# A nanobody against a gammaproteobacterial thioredoxin

The target was a thioredoxin from Gammaproteobacteria, a member of a family of small proteins known for thiol-disulfide exchange.

Target sequence: MSSMTVRVELFHAPNCPRCERARILMRELAAGFGDRLDYRERDVVAALEDAARLGILATPTIVIDGRLAFTGLPAKDSLQTALQTAVEAEDRAEP

The site comprised a helical patch (Leu48, Glu49 and Ala51 to Leu54) and loop residues around it (Ala13, Pro14, Val44, Val45 and Gly55 to Thr59). The binder was a 113-residue nanobody, numbered sequentially here and not by an antibody scheme.

Starting binder: DVQLQASGGGSVQAGGSLRLSCVASQNISGLAGMGWYRQVPGSQRERVALIVMEKIAYAGSVEGRFTISRDNAKNSIYLQMNNLKPEDSAVYYCRAFRRGSYWGQGTQVTVSS

Predicted structure:
């Protein structure tokens, strides 16, 4: 895993309307960052041990570089800003 | 740490019912999930029923026959097992998820033909 790529994980559950809205939002935003984001969607039932280890208690939850960034459906501009900030931090870390 | 105490196992004839109980040492509303697993000797423990945050999931072999439920006031989950079959015979374990995961002691379910 390259340290130059921001890892973003959306933990979701089936039959969860807010999760579906979050998936649509993340797919839209991630397209604007290209290869700078490694975006993955994770089913919380299949990934329960990881979700528990991360302290995830609700879906949707967005994790950026292993840290909980949002619980629930975030505002688009807040999510955009968090992703941009994470990408900029990685750019500074790689001279 | 979460300590779990499972009970309610026993012997029944095929077609019968049993209700398993699992009491947690902590408030279960703060857990990522809880559920039931079962194991026959020589096999891995298999998922039977889970409550994960807002979602309930069942193994296909028990769907329609088993019902998991939660009582937060009693820090308990339950497994109502109806129309039991010999292949449901196993040791049943309660499991909870909070940062790590924790197992209760097993309770034996034996279903005779």
């Amino acid at each position: 895993m390259s340290s130059m790529t921001v890892r973003v994980e959306l933990f979701h559950a089936p039959n969860c309307p807010r999760c579906e809205r979050a998936r649509i939002l993340m797919r839209e935003l991630a397209a604007g960052f290209g290869d700078r984001l490694d975006y993955r969607e994770r089913d919380v039932v299949a990934a329960l041990e990881d979700a528990a280890r991360l302290g995830i208690l609700a879906t949707p939850t967005i994790v950026i570089d292993g840290r909980l960034a949002f619980t629930g459906l975030p505002a688009k501009d807040s999510l955009q800003t968090a992703l941009q900030t994470a990408v900029e931090a990685e750019d500074r870390a790689e001279p | 740490d979460v300590q779990l105490q499972a009970s309610g196992g026993g012997s029944v004839q095929a077609g019968g019912s049993l209700r398993l109980s699992c009491v947690a040492s902590q408030n279960i509303s703060g857990l990522a999930g809880m559920g039931w697993y079962r194991q026959v000797p020589g096999s891995q423990r298999e998922r039977v029923a889970l409550i994960v945050m807002e979602k309930i999931a069942y193994a296909g072999s028990v769907e329609g026959r088993f019902t998991i439920s939660r009582d937060n006031a009693k820090n308990s989950i339950y497994l109502q097992m109806n129309n039991l079959k010999p292949e449901d015979s196993a040791v049943y374990y309660c499991r909870a998820f909070r940062r790590g995961s924790y197992w209760g002691q097993g309770t034996q379910v034996t279903v005779s033909s």

All structures and effects on binding were computed, and none was measured. Each design was built on the running best and compared with it.

## CDR2 and CDR3 against the helix and its flanking loops

The Val52Ile and Ser101Gly variant was predicted to bind far worse than the starting binder. In CDR2, Val52 had packed against the target's Val44, Val45 and Leu48, whereas Ser101 in CDR3 had no steady contact. The variant could not be placed with confidence. Isoleucine may have crowded a snug hydrophobic contact, or glycine may have loosened CDR3.

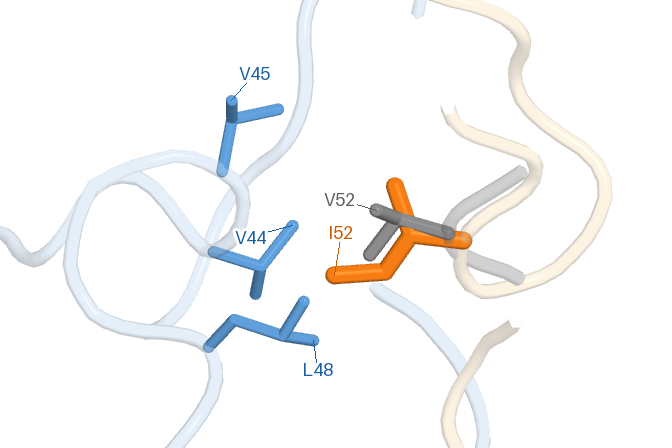
Val52Ile beside target Val44, Val45 and Leu48, with the old side chain gray, the new one orange and the target's residues blue. The close-ups each come from a single predicted structure, whose polar contacts are dashed; the text follows the consensus of the predictions, so the two can differ.

Carrying Arg95Leu and Arg98Tyr, the binder was probably far weaker than the running best. In CDR3, Arg95 had formed a salt bridge with the target's Glu49, while Arg98 only grazed target Ala52. No reliable complex emerged. Leucine cannot pair with a carboxylate, which made the lost salt bridge the likelier cause.

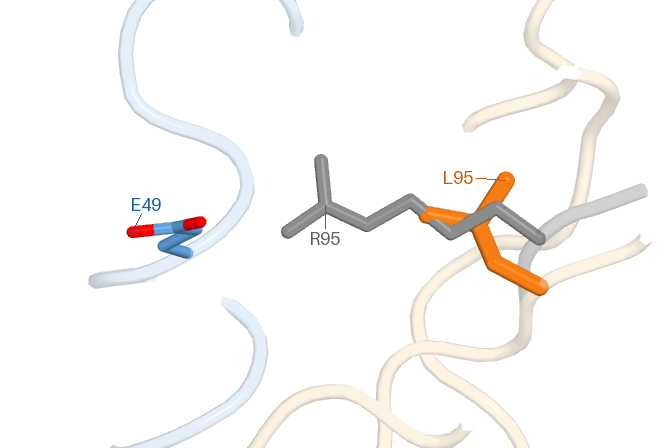
Arg95Leu with the target's Glu49.

Against the running best, Val52Tyr with Arg99Tyr came out far worse in the prediction. The binder's Arg99 had made backbone-to-backbone hydrogen bonds with target Ala52 and Arg53. Tyrosine could in principle keep those, but it is much bulkier than the valine that had sat against target Val44, Val45 and Leu48. Crowding was plausible, although the uncertain pose could not confirm it.

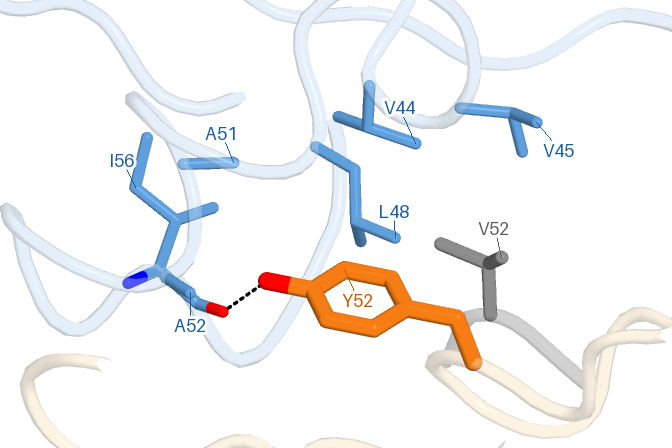
Val52Tyr among target Val44, Val45, Leu48, Ala51, Ala52 and Ile56.

Phe97Leu on its own likely made a poorer binder. The CDR3 ring had lain on the target helix, against Leu48, Glu49 and Ala52, and with leucine there the docking became uncertain. Hydrophobicity was evidently not enough, and the broad, flat face of phenylalanine probably covered this surface better.

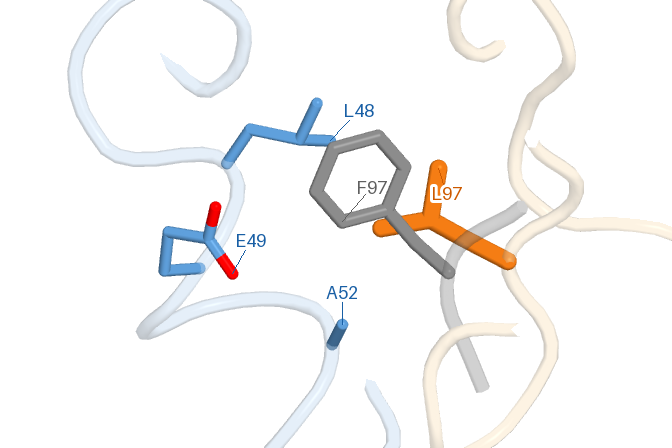
Phe97Leu against target Leu48, Glu49 and Ala52.

The Arg95Glu and Phe97Met variant was expected to bind far worse. It gave no dependable pose, and both swaps altered contacts with the target's Glu49. A negative charge replaced that residue's positive partner, and a flexible chain replaced the ring beside it. Repulsion and poorer packing could both have contributed.

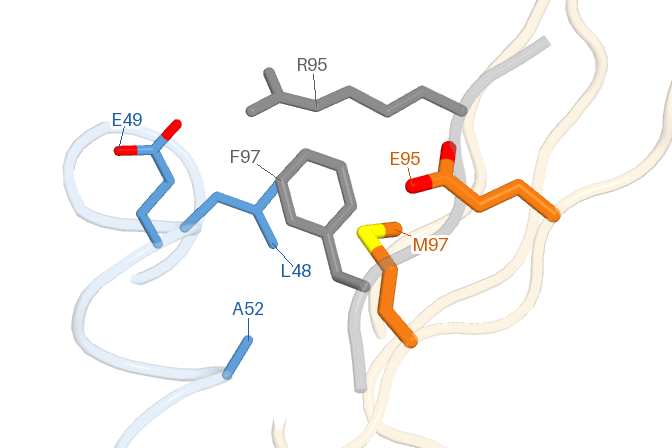
Arg95Glu and Phe97Met with target Leu48, Glu49 and Ala52.

With Met53Tyr and Arg99Val, the binder was probably much weaker. Met53 in CDR2 had nestled against target Val44, Ile56, Leu57 and Ala58, and the new complex was poorly defined. A rigid ring may not follow that nonpolar surface as methionine can. Equally, a branched valine may have disturbed the backbone bonds from binder position 99.

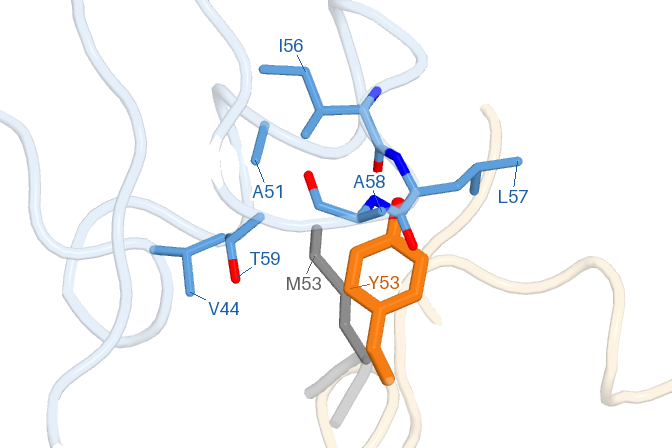
Met53Tyr, laid onto the earlier design's pose, near target Val44, Ile56, Leu57 and Ala58.

The comparison for Phe97Ile with Arg98Lys predicted far worse binding, and no convincing placement was found. Lysine kept the charge at a binder position that had hardly met the target. Suspicion therefore fell on losing the ring from target Leu48, Glu49 and Ala52, in line with Phe97Leu.

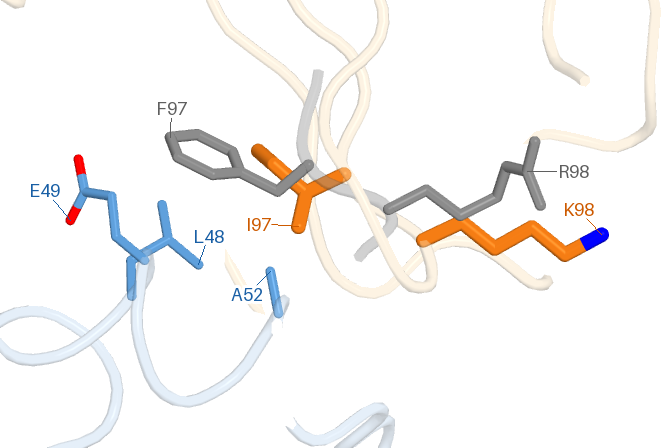
Phe97Ile and Arg98Lys with target Leu48, Glu49 and Ala52.

Val52Ile together with Arg99His likely gave a far poorer binder. Neither the valine's hydrophobic packing nor the arginine's backbone bonds could be followed into a trustworthy model. Val52Ile had now fared badly with two different partners, which hinted at little spare room against target Val44, Val45 and Leu48 without proving it.

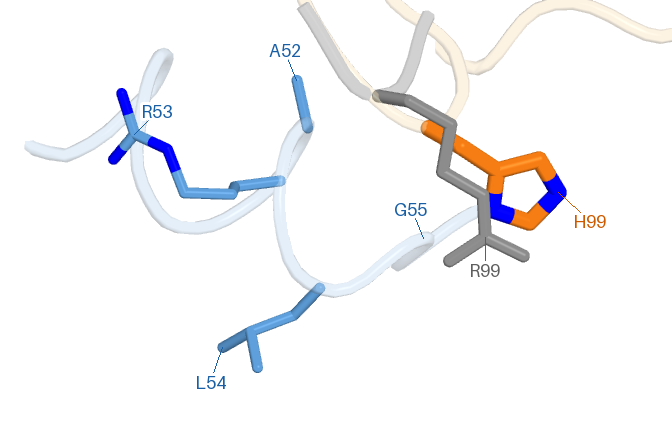
Arg99His beside target Ala52, Arg53, Leu54 and Gly55.

## CDR1, CDR2 and the loops around the site

The Lys55Asp and Ser101Arg variant was modelled as binding far worse, with its position on the target unresolved. Lys55 in CDR2 had donated a hydrogen bond to the backbone of target Pro14, which a short, negative aspartate could not replace. The binder's Ser101 had no steady contact to lose, though arginine there might have perturbed CDR3.

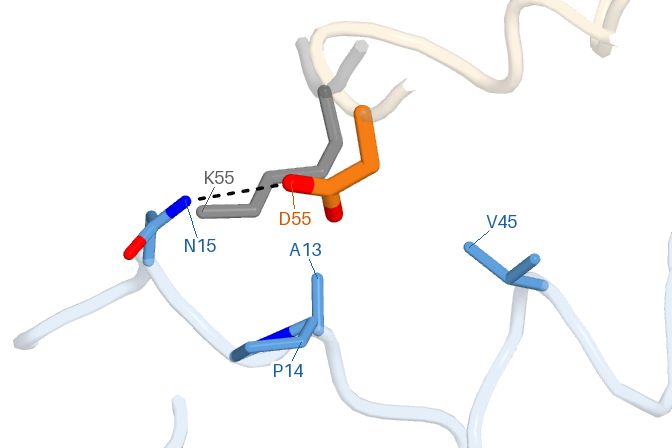
Lys55Asp near target Ala13, Pro14, Asn15 and Val45.

Carrying Leu31Trp and Val52Asp, the binder was probably far weaker. Leu31 in CDR1 had only brushed target Leu57, whereas position 52 faced the greasy cluster of target Val44, Val45 and Leu48. No firm pose resulted. Burying a carboxylate among such side chains is costly, so aspartate was the more obvious suspect.

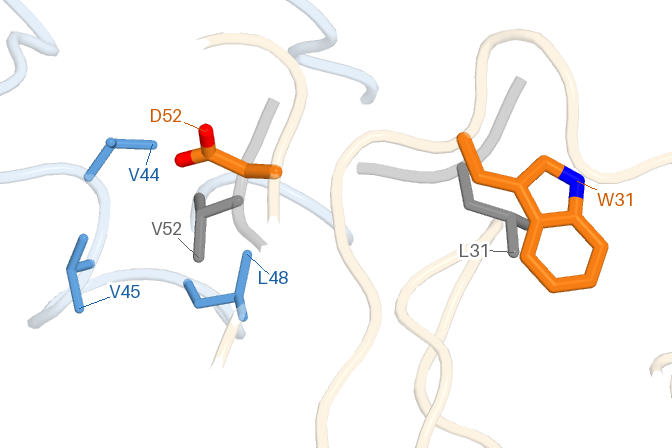
Val52Asp and Leu31Trp, laid onto the earlier design's pose, with target Val44, Val45 and Leu48.

Gly30Arg with Leu31Phe came out ahead in the prediction and became the running best. Both CDR1 positions merely skimmed target Leu57, before and after, and the binder's framework Arg47 lost its hydrogen bond to the backbone of target Val45. The contacts did not explain the gain.

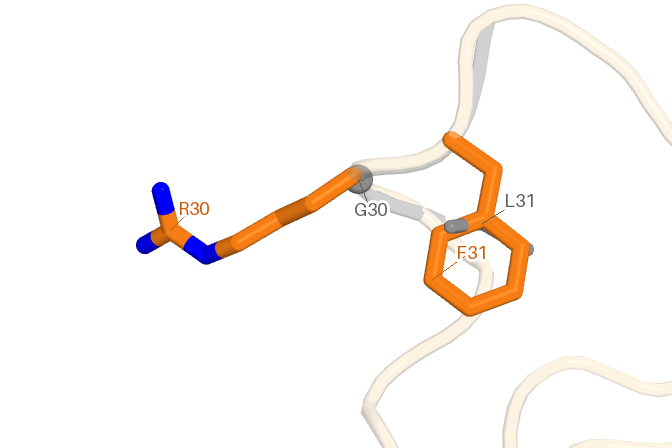
Gly30Arg and Leu31Phe, with no target residue close enough to be drawn.

Lys55Tyr with Ala57Trp likely made a far better binder, and both CDR2 swaps were carried forward. In the running best, Lys55 had packed on target Ala13 and hydrogen-bonded to the backbones of Pro14 and Asn15. Tyrosine kept that packing and bonded to target Thr59 instead. Tryptophan packed against target Val45, which alanine had scarcely reached, and the binder's Arg47 regained its bond to that valine's backbone. The rings probably covered more nonpolar surface, but their shares of the gain could not be separated.

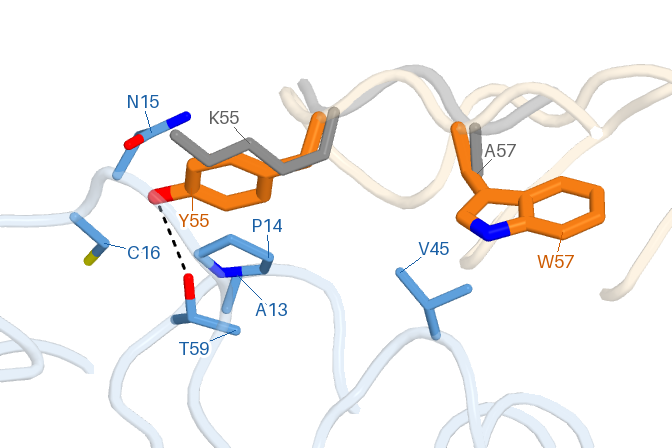
Lys55Tyr and Ala57Trp with target Ala13, Pro14, Asn15, Val45 and Thr59.

## The middle of the site, around the target helix

The Ala32Pro and Gly33Asp variant was predicted to bind far worse. In CDR1, Ala32 had packed on target Ala52, but proline lost that contact and only grazed target Leu57. Aspartate pressed on target Leu48, which glycine had barely approached. This added contact set a charge against a hydrophobic side chain, and proline may also have bent the loop.

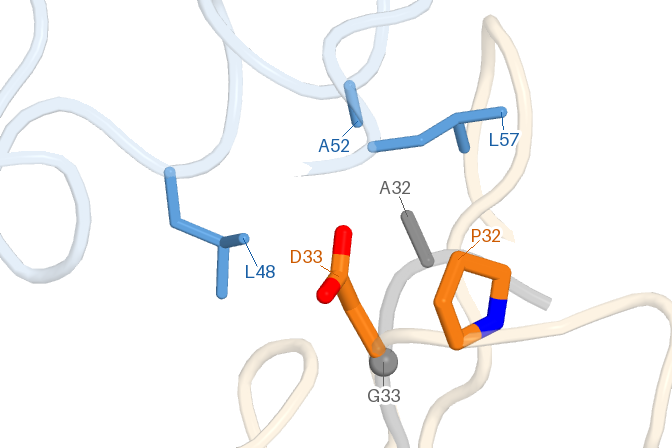
Ala32Pro and Gly33Asp, with the old binder laid onto the new pose, near target Leu48, Ala52 and Leu57.

With Ala32Ser alone, the binder was probably stronger, and it became the running best. Serine kept the packing on target Ala52 and added a hydrogen bond to the backbone of target Ile56. The binder's Arg99 also gained a bond to the backbone of target Leu54. A small hydroxyl seemed to suit this spot, reaching a polar partner with little extra bulk.

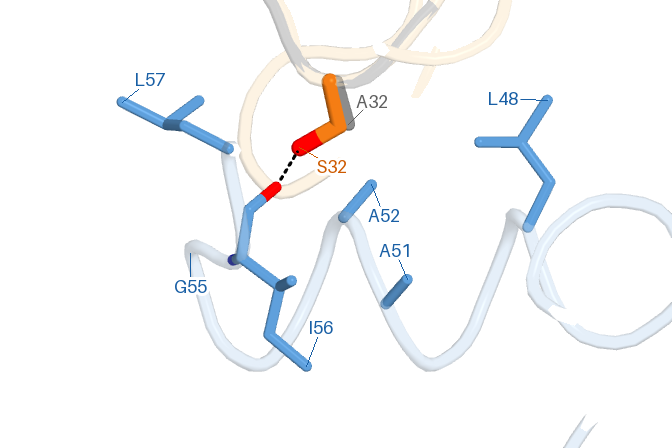
Ala32Ser among target Leu48, Ala51, Ala52, Gly55, Ile56 and Leu57.

Set against that design, Val52Arg with Arg98Lys was computed to be far worse and could not be docked reliably. The lysine swap was conservative and peripheral, but arginine brought length and charge to target Val44, Val45 and Leu48. Like the other replacements for the binder's Val52, it may simply not have fitted.

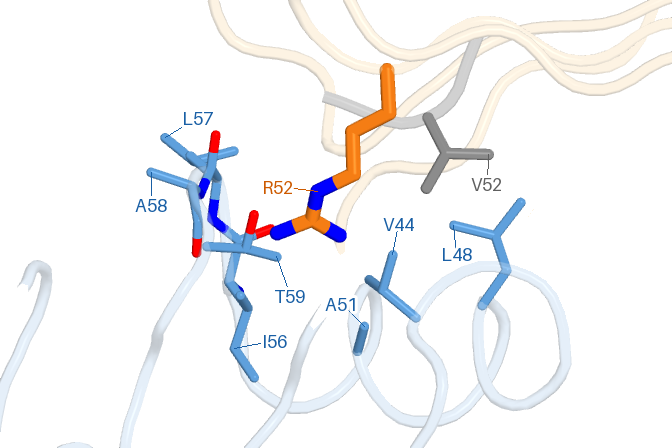
Val52Arg, laid onto the earlier design's pose, near target Val44, Leu48, Ile56 and Leu57.

Gly33Phe with Arg99Glu likely gave a far poorer binder, and its pose was uncertain. Besides its backbone pairing, Arg99 had by now been hydrogen-bonding to the backbones of target Arg53 and Leu54 and packing on target Gly55. Carbonyls at the end of a helix generally suit a positive donor better than a carboxylate. A ring at binder position 33 may also have collided with target Leu48.

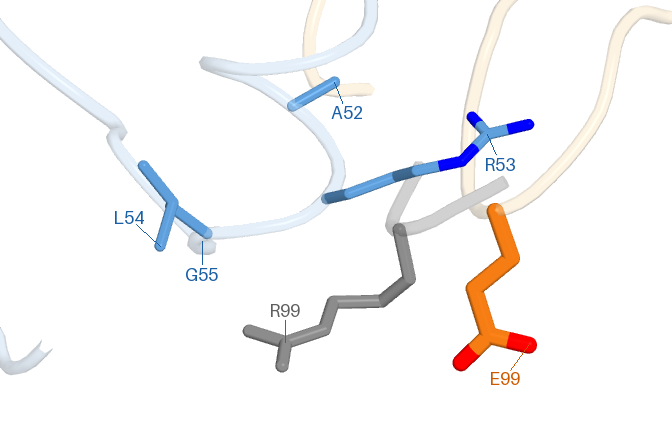
Gly33Phe's companion swap, Arg99Glu, beside target Ala52, Arg53, Leu54 and Gly55.

## What the target wants from a binder

The best design carried Gly30Arg, Leu31Phe, Ala32Ser, Lys55Tyr and Ala57Trp. It was predicted to bind far better than the start, with a confidently modelled interface.

Final binder: DVQLQASGGGSVQAGGSLRLSCVASQNISRFSGMGWYRQVPGSQRERVALIVMEYIWYAGSVEGRFTISRDNAKNSIYLQMNNLKPEDSAVYYCRAFRRGSYWGQGTQVTVSS

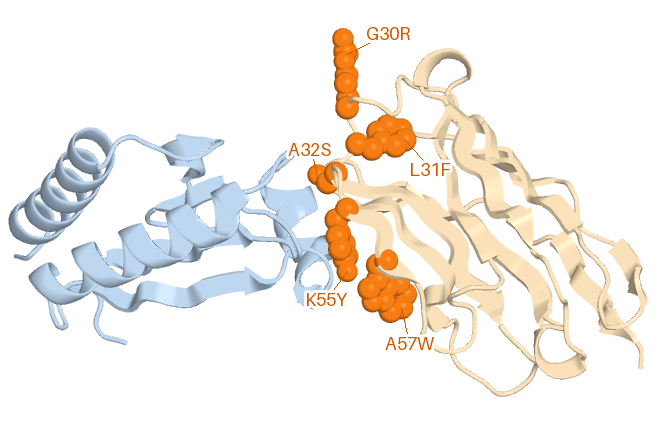
The final complex, with the target pale blue, the binder pale orange and side chains that differ from the start as orange spheres.

The predictions favored a compact hydrophobic Val52 against target Val44, Val45 and Leu48, and a pliable Met53 against target Val44 and Ile56 to Ala58. On the helix they favored the binder's aromatic Phe97, a positive Arg95 opposite target Glu49, and Arg99 bonding to the backbone at the helix's end. Of these positions, only 97 was tested alone.

The largest predicted gain came from the binder's aromatic pair, Tyr55 and Trp57. In the final model both packed on target Val45, whose backbone also bonded to the binder's Arg47. The tyrosine lay on target Ala13 and Pro14 too, without its earlier bond to Thr59. Binder position 32 favored a small serine able to reach the backbone of target Ile56, while Arg30 and Phe31 helped as a pair for no evident reason.

The predictions argued against an aliphatic side chain at binder position 97. More tentatively, since these swaps came in pairs, they disfavored bulk or charge at binder positions 33 and 52, proline at 32, tyrosine at 53, aspartate at 55 and loss of arginine at 95 or 99.